User: The target is archaeal/vacuolar-type H+-ATPase subunit F: MQFYVISDNIDTRMGMRLAGIDGVVVHEEEEVRNALRNALANRSIGVILMTEKLVRLCDSFVYDIKLNRKTPLIVEIPDRHGTSQITQTISRYVSDAIGVTI

The starting nanobody, numbered sequentially like the target, is: QVQLVESGGGSVQAGGSLRLSCAASGRTDSIEEYAWFRQAPGKERENVAVIDLKDGKTYYAESVKGRFTISRDNAKNTVYLQMNSLKPEDTAVYYCAARPEALALYGPNDDAYYWGQGTQVTVSS

Folding the sequences together gives this model.
């Protein structure tokens, strides 16, 4: 099982990369939709992490996945990352949400 | 710390309607969403409707879209599921669920929900 991040900002993307989590940085609704479609086509991805702004931008599609598919799990992560502890903050949010330490 | 009590289930003929109620009590101030799930015998539990309390938007599984409506009465801490045009395939135990402060949007094994006891809905042809 793999994690994948879809972020609206480079700081989140780079923090996740340091934690070994692959992802993309996107900004527009169609880009987010394409990123979600690509991640859905990859059966190794069990958890998609999305920054809050992007979840709201594509809420219809996110909820369609949630309601009509068994996998992947979509986890909303905060847009705001604090200071120099961005990787630990994001890891804590993911661990709290799914009960697994990464 | 959150208690959910469903009511309004019962037996109805196909094409009929039922309205389920879910009374929430306890520490409801941190709830981010309410949802209805259902489980038919021998099947996995499925999420059929969601209301997101951050913006009031509602979402539905394709199997119930256009027939079911989730709504909320803030003053009474009550969530409703209006079920119209019922089909035998809608026969299931229906559960009210509440998700407190959580980052996870969903998963079948997500234990972030508080659950009601369930109410039986039976639709006969």
């Amino acid at each position: 099982m793999q994690f994948y991040v879809i972020s609206d900002n480079i700081d989140t993307r780079m923090g996740m990369r340091l934690a070994g989590i692959d992802g993309v940085v996107v900004h527009e609704e169609e880009e987010v939709r394409n990123a979600l479609r690509n991640a859905l086509a990859n059966r190794s991805i069990g958890v998609i992490l999305m920054t809050e702004k992007l979840v709201r931008l594509c809420d219809s599609f996110v909820y369609d996945i949630k309601l009509n598919r068994k996998t992947p799990l979509i986890v909303e992560i905060p847009d705001r990352h604090g200071t120099s502890q961005i990787t630990q903050t994001i890891s804590r949010y993911v661990s709290d949400a799914i009960g697994v330490t990464i | 710390q959150v208690q959910l009590v469903e009511s309004g289930g019962g037996s109805v003929q196909a094409g009929g309607s039922l309205r389920l109620s879910c009374a929430a009590s306890g520490r409801t101030d941190s709830i981010e969403e309410y949802a209805w799930f259902r489980q038919a015998p021998g099947k996995e539990r499925e999420n059929v409707a969601v209301i997101d309390l951050k913006d009031g938007k509602t979402y539905y599984a394709e199997s119930v879209k256009g027939r079911f409506t989730i709504s909320r009465d803030n003053a009474k801490n009550t969530v409703y599921l209006q079920m119209n045009s019922l089909k035998p395939e809608d026969t299931a135990v229906y559960y009210c669920a509440a998700r407190p402060e959580a980052l996870a949007l969903y998963g079948p094994n997500d234990d972030a929900y508080y659950w009601g006891q369930g109410t039986q809905v039976t639709v006969s042809s």

Expert: All structures and binding effects here are predictions, not measurements.

User: As a first step, is D55L with L105I an upgrade to the binder?

Expert: Yes, a predicted upgrade, and it becomes the working design. In CDR2, Asp55 sits near the target's similarly charged Asp59, whereas Leu55 packs against it, probably relieving repulsion. In CDR3, Ile105 rests on target Val75, which Leu105 only grazes. Either mutation could supply the gain.

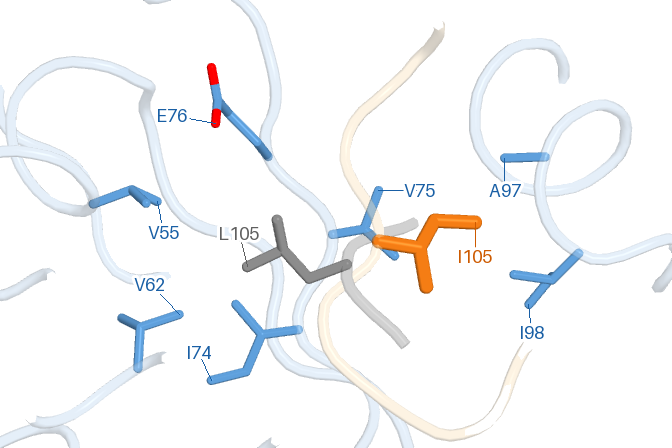
L105I near target Ile74, Val75 and Ala97, with the old side chain gray, the new one orange and target residues blue. Here and below, any dashes link polar atoms that lie close in one sampled model; only those that persist from model to model count as bonds in the text.

User: Is binding enhanced by Y59R with Y106P?

Expert: No, predicted binding is greatly diminished. Binder Tyr59 hydrogen-bonds to target Asp59 and leans on Tyr63, while binder Tyr106 nestles among target Val55, Val62, Tyr63, Lys66 and Ile74. The variant cannot be placed reliably, so lost aromatic packing is only a plausible cause.

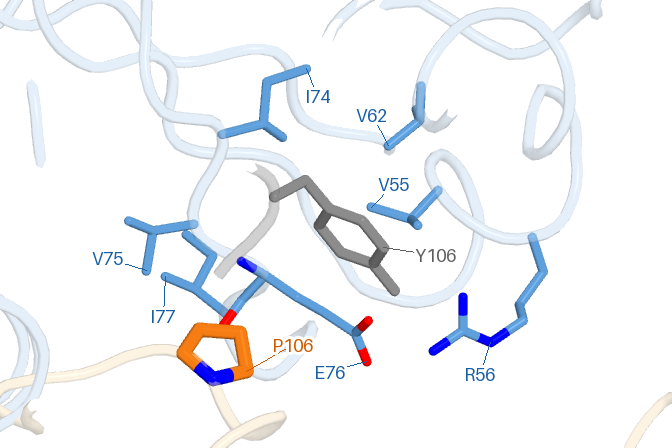
Y106P overlaid on the earlier pose, near target Val55, Val62 and Ile74.

User: How does K54R look?

Expert: Promising: modelled binding improves, and the mutation is kept. Both CDR2 side chains lie near the target's positive Arg56, but arginine also forms a salt bridge to target Glu76. That seems to outweigh binder Leu55 losing its packing.

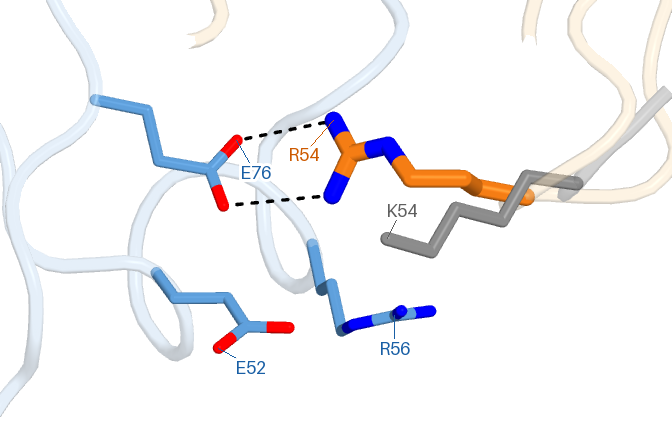
K54R beside target Glu52, Arg56 and Glu76.

User: What's the verdict on D110E with Y113Q?

Expert: Unfavourable, with weaker predicted binding. In CDR3, neither acid at 110 holds a lasting contact, while Gln113 drops the hydrogen bond from Tyr113 to target Lys66. That loss is a likely cause, though this step cannot separate the mutations.

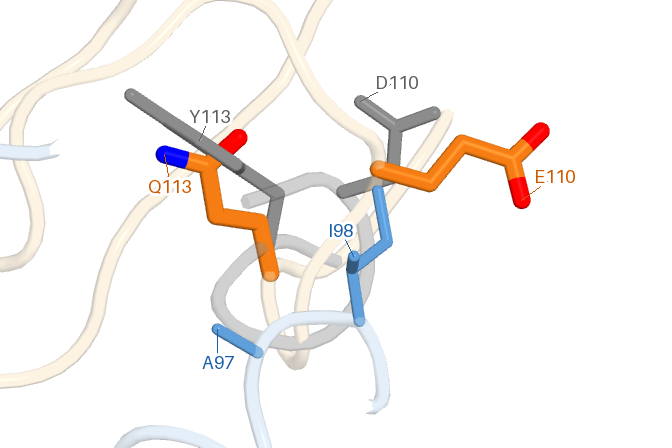
D110E and Y113Q near target Ala97 and Ile98, with the old binder overlaid on the new pose.

User: How would D52N with P100S change engagement with the target?

Expert: The pair is predicted to weaken it. In CDR2, Asn52 keeps the hydrogen bond that Asp52 makes to target Tyr63 but no longer packs against it. CDR3 position 100 has no stable contact either way, although removing proline could loosen the loop.

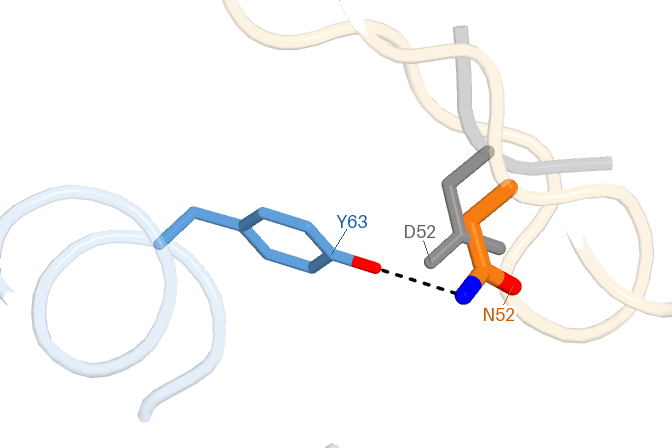
D52N beside target Tyr63.

User: Is the variant with Y113Q alone predicted to bind more strongly?

Expert: No, it appears to bind more weakly. The hydrogen bond to target Lys66 disappears again, perhaps because glutamine lacks tyrosine's reach and rigidity. This mutation could account for the earlier decline alongside D110E.

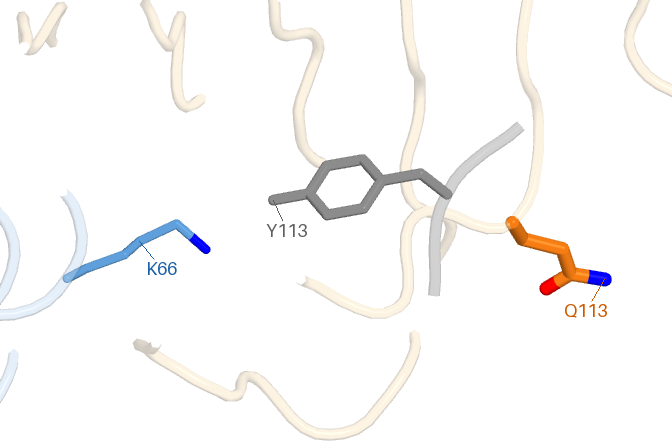
Y113Q beside target Lys66.

User: Is V50G an upgrade?

Expert: No, a large predicted downgrade. Val50 in CDR2 sits against target Tyr63, and glycine has no side chain to fill that space. Binder Tyr59 also loses its hold on target Asp59, suggesting that valine supports the surrounding patch.

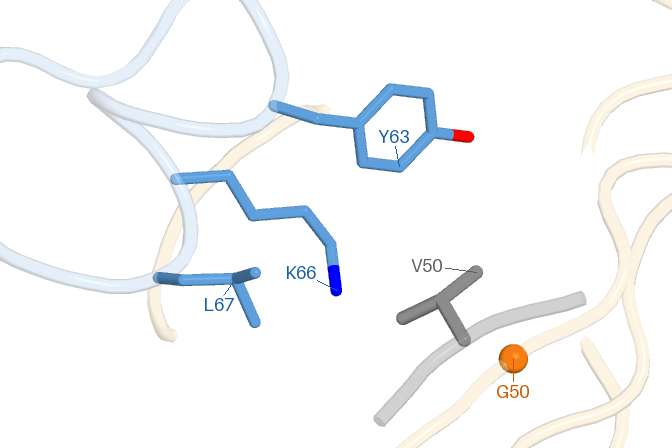
V50G near target Tyr63, Lys66 and Leu67.

User: Is binding enhanced by D111S?

Expert: No, predicted binding is essentially unaltered, so Asp111 stays. Serine packs against target Asp96 where the CDR3 aspartate has no regular partner, but the added contact apparently contributes little.

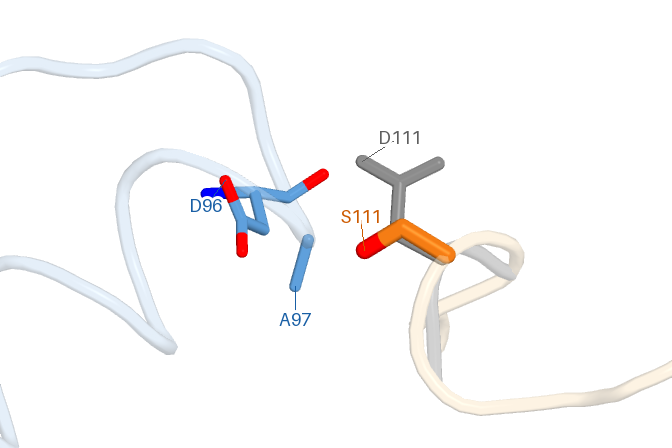
D111S near target Asp96 and Ala97, with the old binder overlaid on the new pose.

User: How does A104N look?

Expert: Unremarkable, with computed binding about the same, so it is not kept. Both CDR3 residues pack against target Glu76 and share a backbone-to-backbone hydrogen bond with it, an interaction that needs no polar side chain.

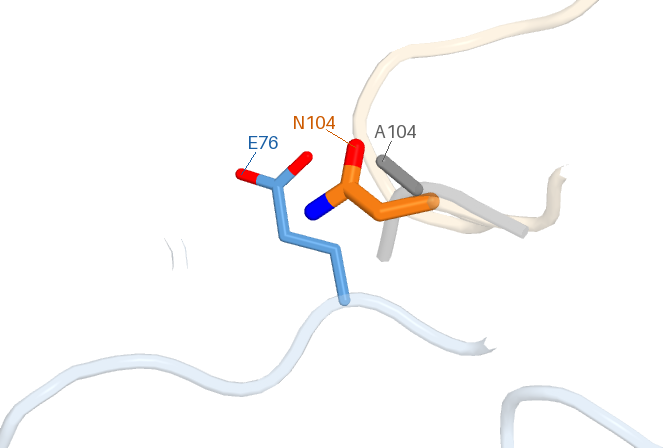
A104N beside target Glu76.

User: What's the verdict on R99L with Y113Q?

Expert: Very unfavourable, with much weaker predicted binding. The bond to target Lys66 goes, the binder shifts, and its Leu103 and Ala104 let go of target Val75 and Glu76, respectively. Neither residue at binder position 99 steadily touches the target here, so arginine may help shape CDR3.

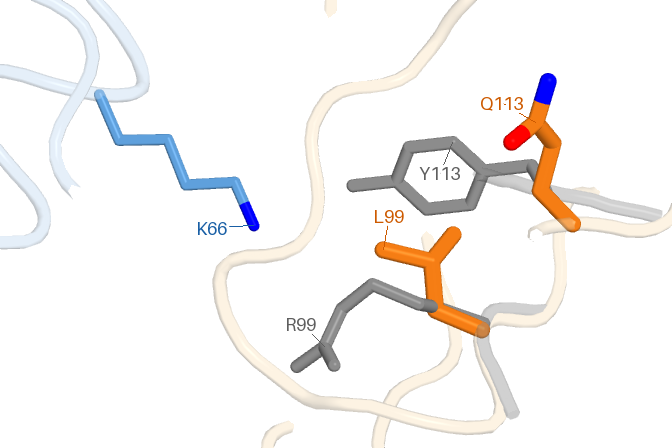
R99L and Y113Q with target Lys66, the old binder overlaid on the new pose.

User: How would P108G change engagement?

Expert: It weakens modelled engagement. Pro108 in CDR3 rests against target Lys70, whereas glycine only brushes target Leu73. Lost packing and a floppier backbone may both contribute.

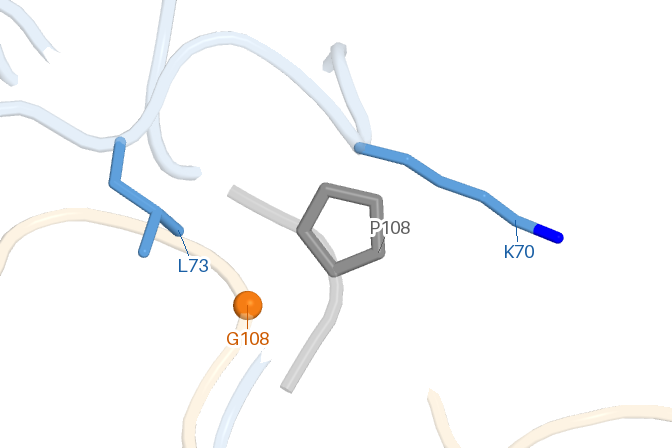
P108G near target Lys70 and Leu73.

User: Is the D52V variant predicted to bind more strongly?

Expert: No, it is expected to bind far more weakly. Valine still packs against target Tyr63 but cannot supply aspartate's hydrogen bond, and some CDR3 packing is lost too. Together with the Asn52 variant, this suggests the position benefits from both bonding and close fit.

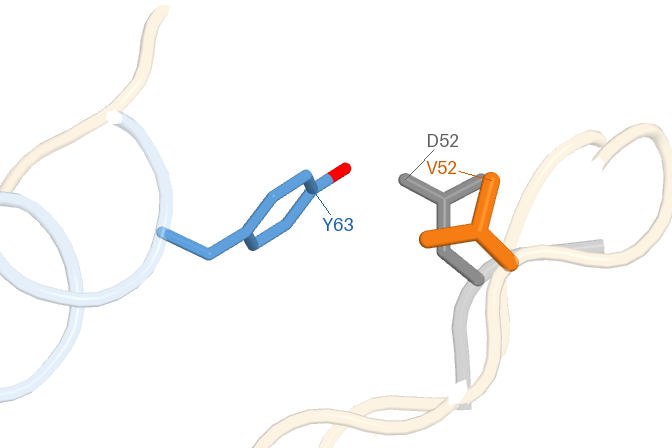
D52V beside target Tyr63.

User: Is A104R with I105L an upgrade?

Expert: Yes, a predicted upgrade, and both enter the working design. Arg104 keeps the backbone bond and adds salt bridges to target Glu52 and Glu76. The restored Leu105 still rests on target Val75, trading Ala97 for Ile98 in this model. Charge pairing would explain why neutral Asn104 achieves little, but the two mutations are not separated.

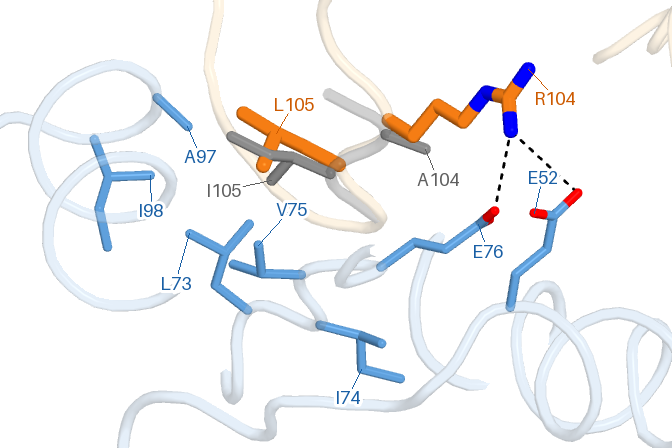
A104R and I105L near target Glu52, Val75, Glu76 and Ile98.

User: Is binding enhanced by Y106V with G107D?

Expert: No, it is sharply diminished in the prediction. Val106 gives up tyrosine's broad packing and its hydrogen bonds to target Ile74 and Glu76, merely skimming target Tyr93. Asp107 replaces a lightly touching glycine with a negative charge near target Asp96. The binder shifts, and either mutation could be responsible.

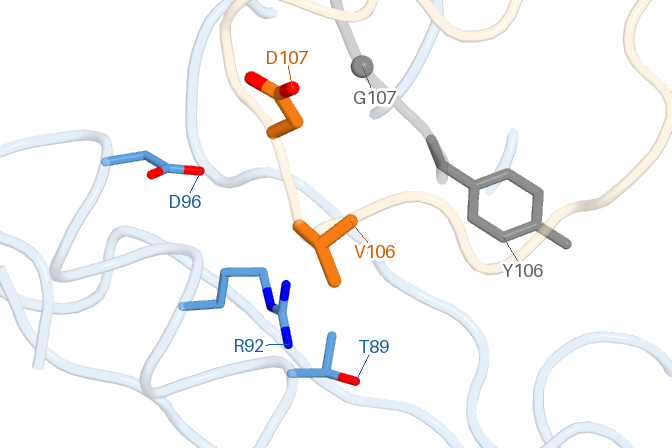
Y106V and G107D near target Thr89, Arg92 and Asp96, with the old binder overlaid on the new pose.

User: How does E101G with D110E look?

Expert: Promising: predicted binding improves, and both are carried forward. Neither CDR3 position touches the target consistently before or after, so the contacts do not explain the gain.

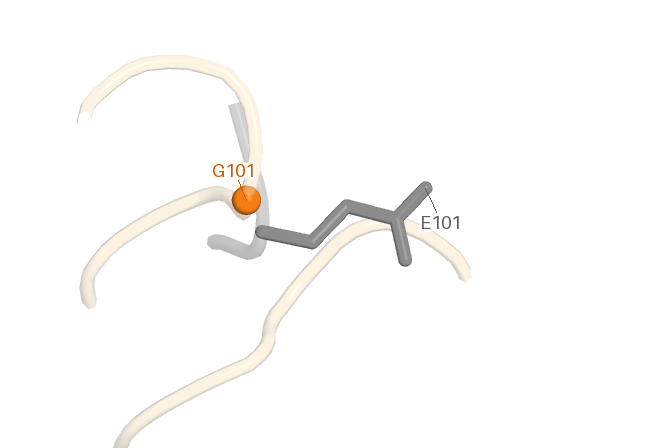
E101G, with no target residue close enough to draw.

User: What's the verdict on A112Y?

Expert: Unfavourable, with weaker computed binding. Ala112 in CDR3 has no stable contact, and tyrosine only grazes target Lys66. Salt bridges from binder Glu33 to that lysine and from binder Arg104 to target Glu52 disappear, so the extra bulk may disturb its surroundings.

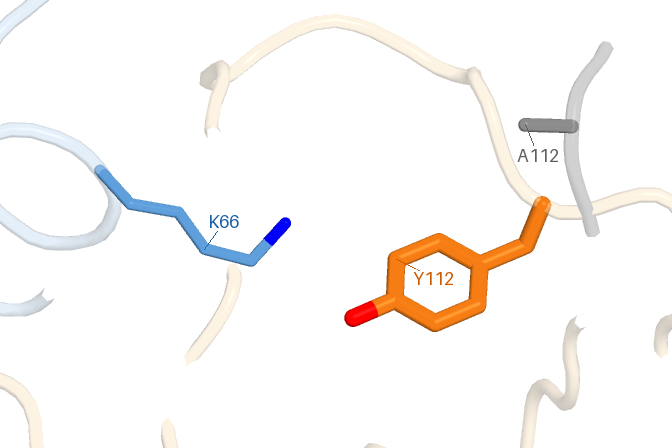
A112Y near target Lys66, with the old binder overlaid on the new pose.

User: How would Y113Q change engagement in the current working design?

Expert: It again weakens predicted engagement. The bond to target Lys66 is lost, as is one from binder Asn109 to the backbone of target Ala97. The intervening mutations apparently do not make tyrosine dispensable.

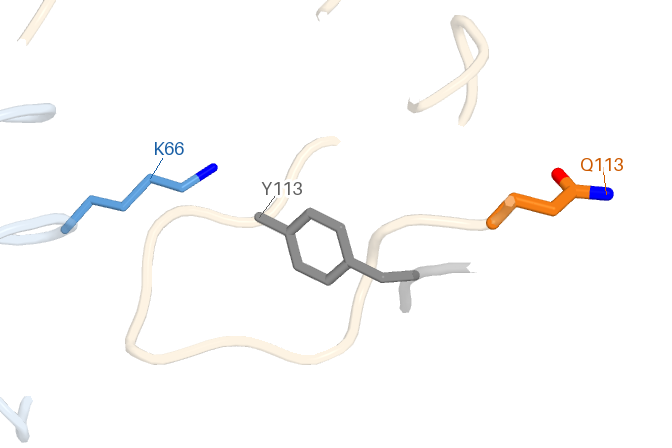
Y113Q beside target Lys66.

User: Is the variant with R104Y and L105I predicted to bind more strongly?

Expert: No, it is modelled as binding far more weakly. Tyr104 retains the backbone bond and packing but forfeits the salt bridges to target Glu52 and Glu76. Leucine and isoleucine at 105 both contact target Val75 and Ala97 here, making the lost charge the likelier cause.

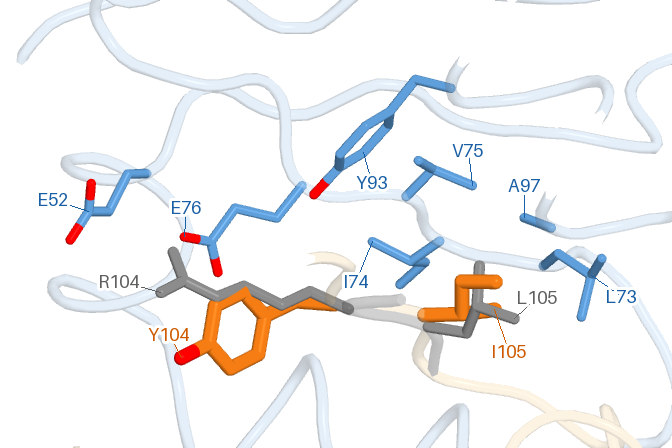
R104Y and L105I near target Glu52, Val75, Glu76 and Ala97.

User: Is E32Y an upgrade?

Expert: No, a predicted downgrade. Neither CDR1 residue has a lasting target contact. Binder Leu103 loses target Ala97 and binder Arg104 loses target Glu52, but how the mutation would cause this is unclear.

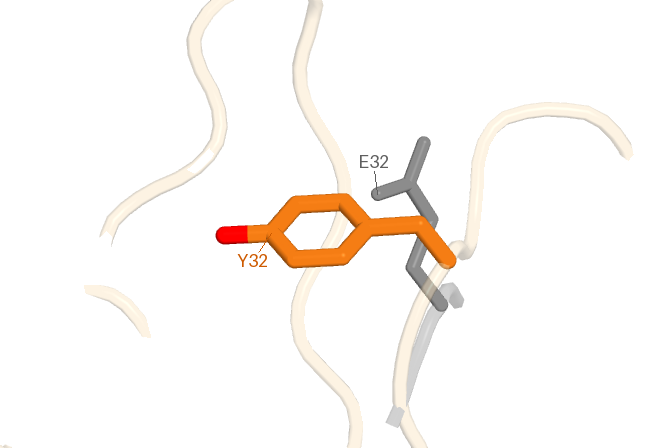
E32Y, with no target residue close enough to draw.

User: Which design comes out best?

Expert: The working design with K54R, D55L, E101G, A104R and D110E, and position 105 back at leucine. It is predicted to bind far better than the start, with a confidently modelled interface.

Its sequence is: QVQLVESGGGSVQAGGSLRLSCAASGRTDSIEEYAWFRQAPGKERENVAVIDLRLGKTYYAESVKGRFTISRDNAKNTVYLQMNSLKPEDTAVYYCAARPGALRLYGPNEDAYYWGQGTQVTVSS

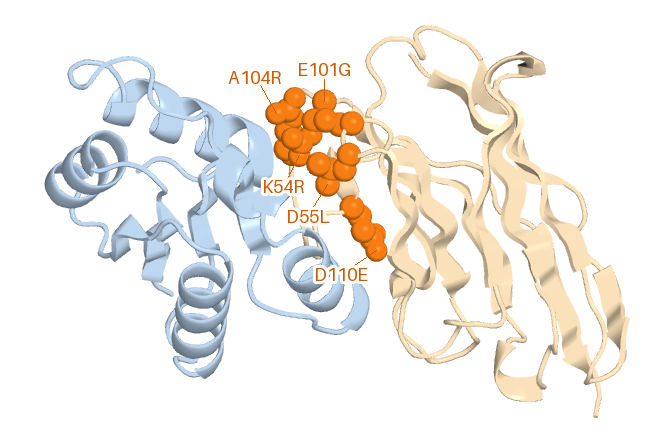
The final complex, with the target pale blue, the binder pale orange and side chains that differ from the start as orange spheres.

User: What does this target want from a binder?

Expert: The predictions favour arginines at binder positions 54 and 104, facing target Glu52 and Glu76. They favour Tyr106 against the target patch of Val55, Val62, Tyr63 and Ile74, with leucine or isoleucine at binder 105 on target Val75. Target Tyr63 is best served by the binder's hydrophobic Val50, hydrogen-bonding Asp52 and probably aromatic Tyr59. Binder Tyr113 supplies a hydrogen bond to target Lys66, and proline is preferred to glycine at binder 108.

They argue against shrinking these packing residues, removing the charge at 104, or adding tyrosine at binder 32 or 112. More tentatively, since the evidence comes from paired mutations, they discourage acidic side chains near target Asp59 or Asp96.